A minibinder for a bacterial DUF7660 domain-containing protein

The starting design is a helical minibinder of 82 residues, set against a bacterial DUF7660 domain-containing protein. All structures and binding effects described here are computed predictions, and nothing has been measured.

Target sequence, which may be one domain of the protein: MSDLNDIEAAVNDEASFINFLNALAADWEEDQRKESLRPSSPYDAGANGWENVSAGDFLEAASAWARSTGGRAENDADKNPWRRAAEILHAGKFYE

Starting design: QSPAEKIKAAFLAEIKELTEPGEESEEEIEEHVNLFQKAYVRRAKQAKNDPLLAESFSVASFLRAGIKKFKKLREAKKAAKQ

The binder gathers F11, H32, L35, F36, A39, K69 and L73 around Y43, a loop residue of the target. On binder helix 2, R42 forms a salt bridge with target D44, and R43 with target E51 and E96. Helix 3 rests L52 on target F94 and S56 on target Y95, and pairs E55 with target R72. The lysines of helix 4 meet target E51, D57 and E60. Each step below alters the working design, meaning the best so far, and is compared with it.

Step 1. With F11W and L53S, predicted affinity falls. The larger ring at binder position 11 still lies against target Y43, while serine gives up the light touch of L53 on target F94. Binder R43 also loses its salt bridge to target E51. Crowding near Y43 or the loss of nonpolar surface could each be responsible.

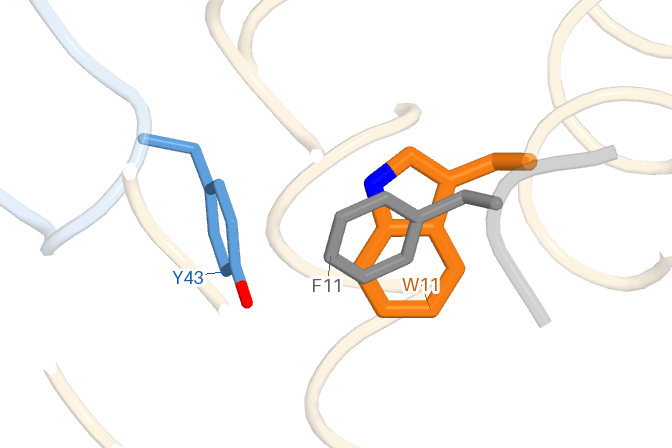
F11W beside target Y43, with the old side chain gray, the new one orange and the target blue. These views use one predicted model apiece and draw its polar contacts as dashes; a bond that most other predictions lack is treated as absent in the text.

Step 2. A39L with R43E scores far below the working design. Binder A39 sits against target Y43 and D44, and R43 pairs with target E51 and E96. The variant cannot be placed reliably, so its contacts are unknown, but leucine may be too large and glutamate would face like charges.

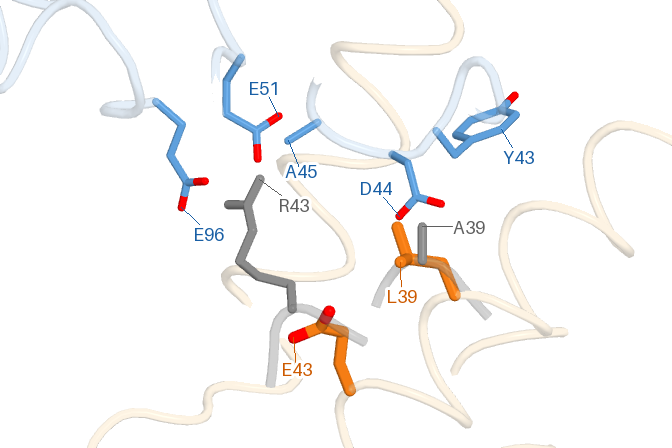
A39L and R43E with target Y43, D44, E51 and E96.

Step 3. L35Y and L73V together are predicted to be harmful. Both binder leucines originally touch target P42 and Y43. The tyrosine trades P42 for target S41, and the shorter valine reaches only P42, which suggests a looser fit around this loop.

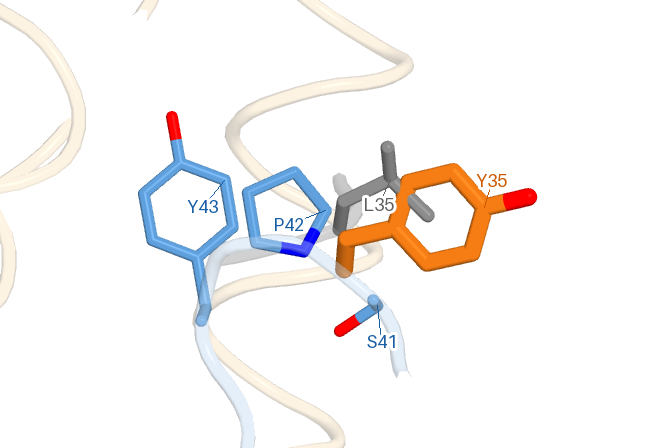
L35Y with target S41, P42 and Y43.

Step 4. With A65K alone, predicted affinity rises. The alanine on binder helix 4 touches only target E96, whereas lysine also reaches E51, placing a positive charge by acidic side chains that probably welcome it. Elsewhere, binder R43 gains a hydrogen bond to the backbone of target G49, and binder D50 one to target N5, although binder K68 parts from target D57. A65K is carried forward.

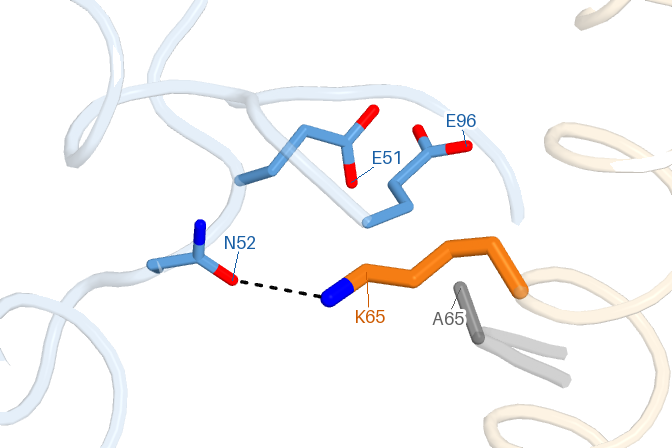
A65K with target E51, N52 and E96.

Step 5. F70Y scores below the working design. Either ring on binder helix 4 lies against target Y43, so the contacts do not explain the result. The added hydroxyl may be costly to bury.

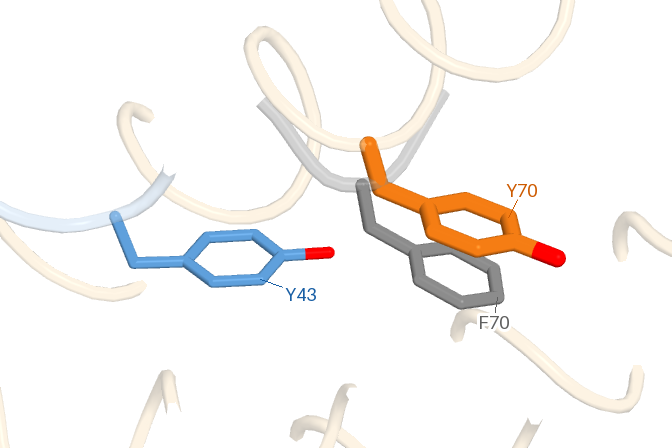
F70Y beside target Y43.

Step 6. F36Y and L52E lower predicted affinity. Binder position 36 stays on target Y43. On helix 3, however, L52 nestles against target W65, H90 and F94, while glutamate only grazes N5 and F94. A carboxylate is probably a poor match for these rings, though its effect cannot be separated from that of F36Y.

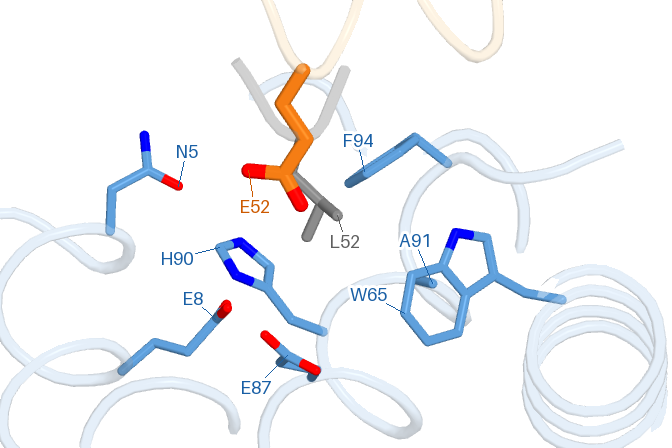
L52E with target N5, W65, H90 and F94.

Step 7. L35H with S61R is predicted to be very harmful. Histidine keeps the contact with target Y43. Arginine, replacing a serine that hardly reaches target E96, bridges to target E60, lies along Y95 and E96, and bonds to the E96 backbone. Meanwhile the hydrogen bonds to target G49 and N5 disappear. The new contacts may pull the binder out of position, or position 35 may need to stay nonpolar.

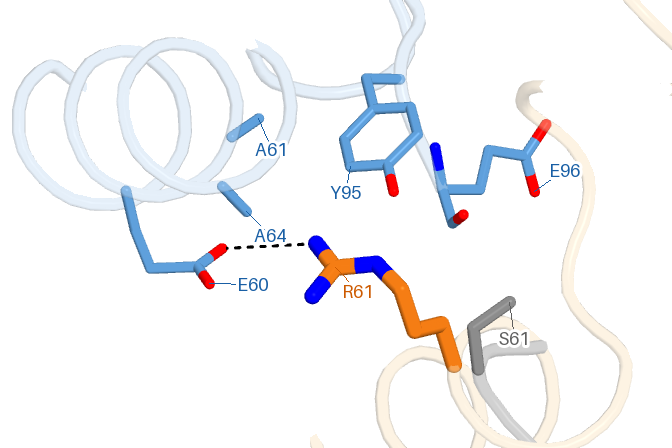
S61R with target E60, Y95 and E96, the old binder laid onto the new pose.

Step 8. When R43G and K69Q are made together, predicted affinity falls. Glycine abandons the hold of R43 on target G49 and E51. Glutamine stays against target Y43, but moves its hydrogen bond to the P42 backbone and cannot keep the lysine's salt bridge to E51. Binder K65 picks up a bridge to E51, apparently too little to offset the lost positive charge.

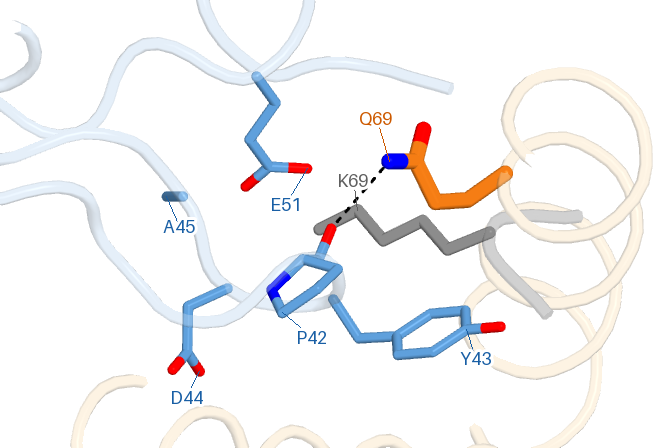
K69Q with target P42, Y43 and E51.

Step 9. L35I with E55D scores above the working design. Isoleucine remains against target Y43. Binder E55 pairs with target R72 but also lies near the negative charge of target E87; the shorter aspartate leaves both and just brushes target W65. Binder K65 takes over from K69 in bridging to target E51. Relief of repulsion or a better fit at position 35 could explain the gain. Both substitutions are carried forward.

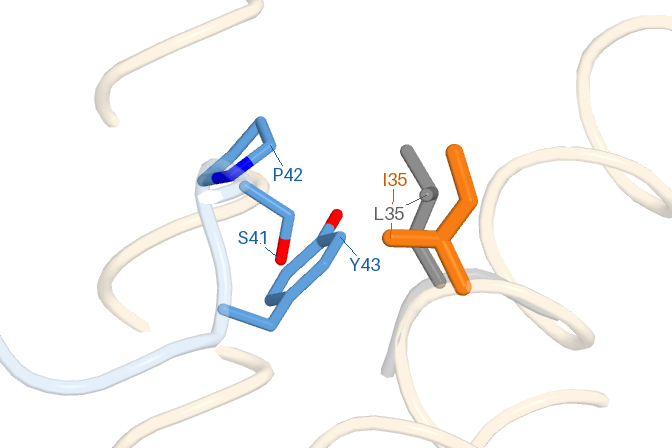
L35I with target S41, P42 and Y43.

Step 10. With A39Y alone, predicted affinity falls sharply, and no dependable binding arrangement emerges. The alanine's methyl group on binder helix 2 sits directly against target Y43 and D44. There is probably no room for a ring, which would also fit the result with leucine in step 2.

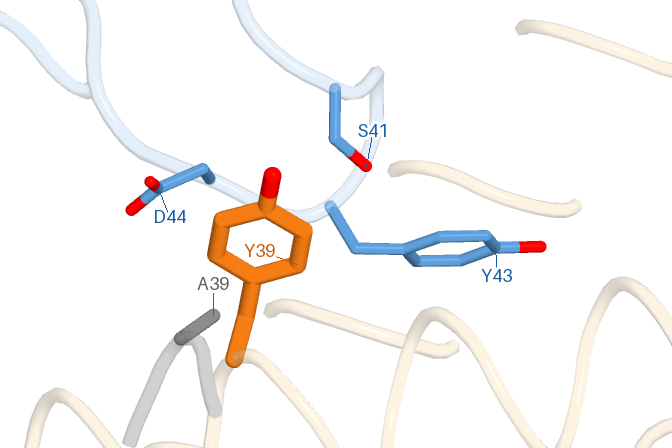
A39Y with target S41, Y43 and D44.

Step 11. The pair F36Y and S56W scores far below the working design. Position 36 still meets target Y43, and position 56 target F94 and Y95, yet binder R43 loses its grip on target G49. Tryptophan in place of a small serine may wedge the surfaces apart. F36Y, again tested with a partner, could share the blame.

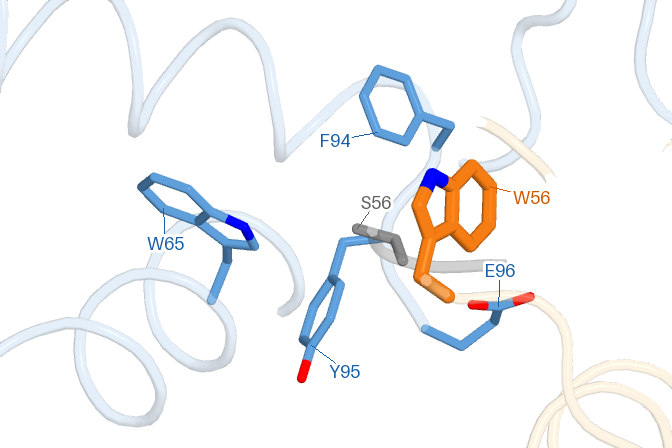
S56W with target W65, F94, Y95 and E96.

Step 12. R43D with D55W is predicted to be strongly harmful. Before the change, binder R43 engages target G49 and E51, and D55 lightly touches target W65; afterward, the complex is too uncertain to read. As in step 2, an acid at position 43 would be expected to repel E51, and the bulky tryptophan may add to the trouble.

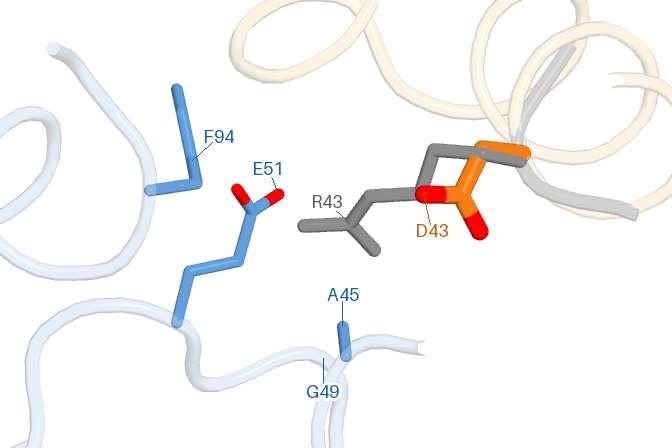
R43D with target A45, G49, E51 and F94, the variant laid onto the earlier design's pose.

Step 13. I35V and G66S are predicted to be harmless, scoring about level with the working design. Valine keeps the contact with target Y43, and serine meets that residue more fully than glycine does. Binder D55 gains a hydrogen bond to target W65, while binder K69 loses one to the Y43 backbone. These small changes may cancel, and neither substitution is kept.

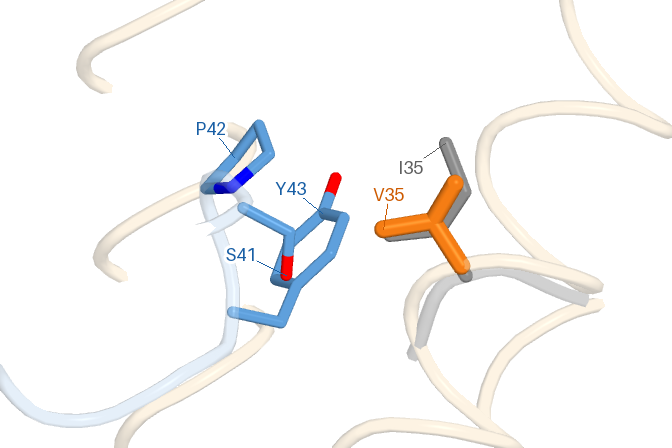
I35V with target S41, P42 and Y43.

Step 14. R42K and L52I bring a large fall in predicted affinity. Lysine scarcely reaches target D44, so the arginine's salt bridge is gone. Isoleucine holds target H90 and F94 but loses W65, perhaps because it branches closer to the backbone than leucine. This step alone cannot say which loss matters more.

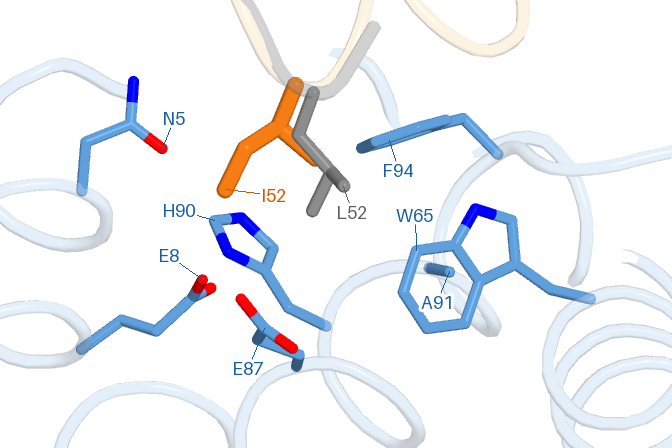
L52I with target W65, H90 and F94.

Step 15. R43Y combined with K65F scores far below the working design. Binder R43 and K65 both form salt bridges with target E51, and they donate hydrogen bonds to the backbones of target G49 and F94, respectively. The variant has no trustworthy placement, but neutral aromatic rings would leave this acidic patch short of countercharge.

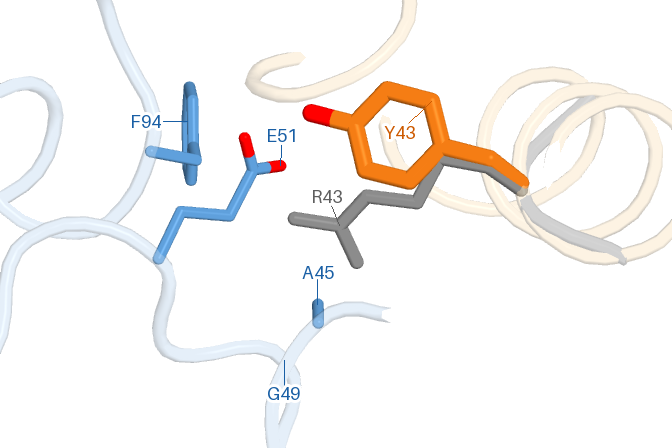
R43Y with target A45, G49, E51 and F94, the variant laid onto the earlier design's pose.

Step 16. With A39G and L73M, predicted affinity falls steeply. Methionine adds target Y43 to the leucine's contact with P42, but glycine loses Y43 and only skims target D44. Binder K65 also stops bridging to target E51. Removing the methyl group may leave a gap and loosen helix 2, although L73M cannot be cleared.

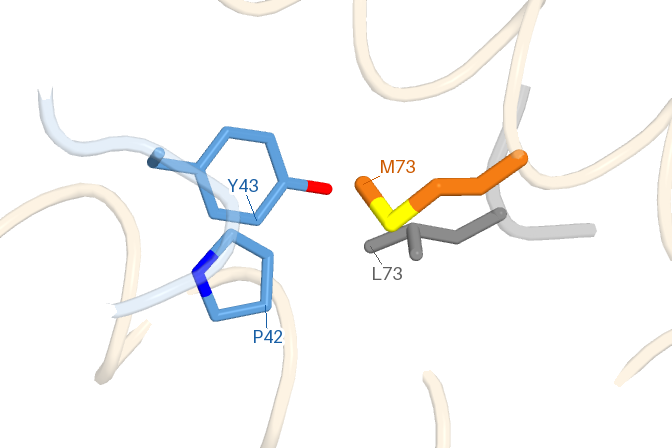
L73M with target P42 and Y43.

Step 17. F62Y on its own is predicted to be very harmful. Binder F62 makes only a glancing contact with target Y43, while tyrosine forms a hydrogen bond to its backbone. Binder S56 slips off target F94, but the contacts do not account for so large a drop. Making room for the hydroxyl may disturb nearby packing.

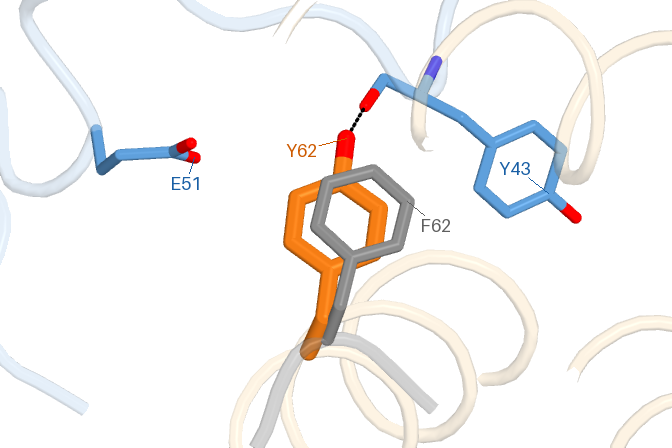
F62Y with target Y43 and E51.

Step 18. R43Q scores far below the working design. Glutamine still forms a hydrogen bond with target E51, but loses the salt bridge and the contacts with target G49. Binder D50 and L53 also let go of target N5 and F94. This step isolates position 43 and suggests that arginine's charge and reach matter, in line with every other replacement there.

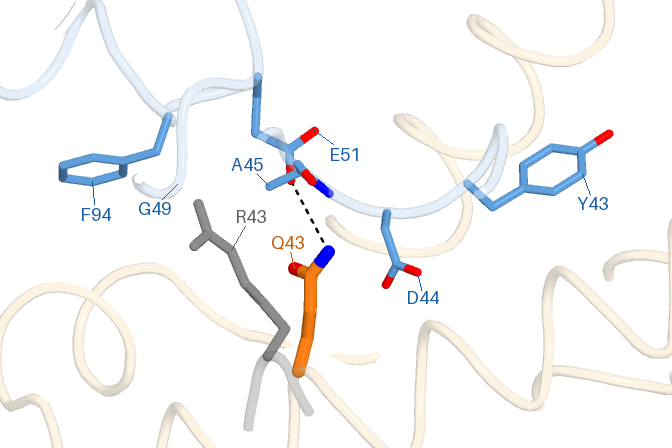
R43Q with target G49, E51 and F94.

Step 19. With R42K and L52M, predicted affinity rises. Lysine again gives up the bridge to target D44. The flexible methionine leaves target F94, keeps W65 and H90, and extends to E8, E87 and A91. Nearby, binder D55 gains a hydrogen bond to target W65 and a salt bridge to target R72. Since step 14 also carries R42K, methionine in place of isoleucine accounts for the gap between those variants, probably by fitting further between the target's helices. Both substitutions are kept, though R42K has no demonstrated benefit of its own.

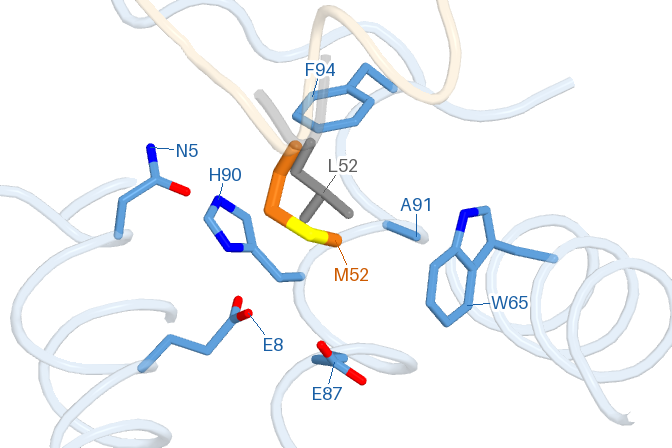
L52M with target E8, W65, E87, H90, A91 and F94.

The best design overall is that of step 19. It carries L35I, R42K, L52M, E55D and A65K, scores far above the starting design, and has a confidently predicted interface.

Final design: QSPAEKIKAAFLAEIKELTEPGEESEEEIEEHVNIFQKAYVKRAKQAKNDPMLADSFSVASFLRKGIKKFKKLREAKKAAKQ

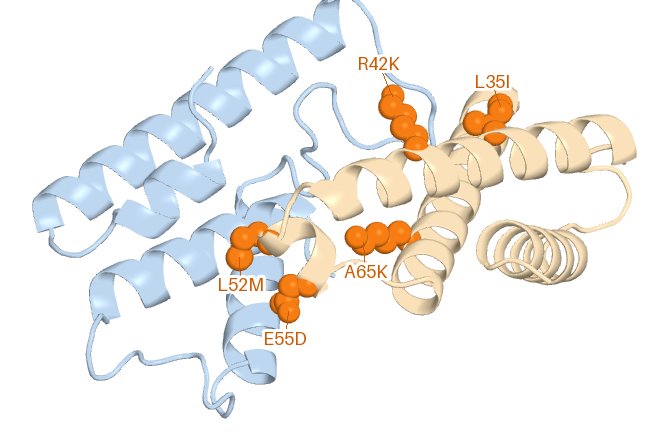
The final complex, with the target pale blue, the binder pale orange and the side chains that differ from the start as orange spheres.

Around target Y43, the predictions favor a close, largely nonpolar enclosure built from binder F11, I35, F36, A39 and K69, with a hydrogen bond from H32 and with L73 on the neighboring target P42. Position 39 does best as alanine, and position 35 as an aliphatic residue. Tyrosine is best avoided at binder positions 62 and 70, and possibly at 36.

At target E51 and E96, the predictions favor long, positively charged side chains: arginine at binder position 43, which also bonds to the target's backbone, and lysine at 65, with R64 alongside. Every variant with a neutral or acidic residue at 43 scores lower, whereas the salt bridge from position 42 to target D44 can be given up.

Against target W65, H90 and A91, they favor a flexible hydrophobic residue at binder position 52, with methionine well ahead of isoleucine. The neighboring positions 55 and 56 do best as the short aspartate and serine, and the variants with tryptophan at either fare badly. Across the interface, the predictions argue against adding bulk or new polar contacts at the expense of this existing fit.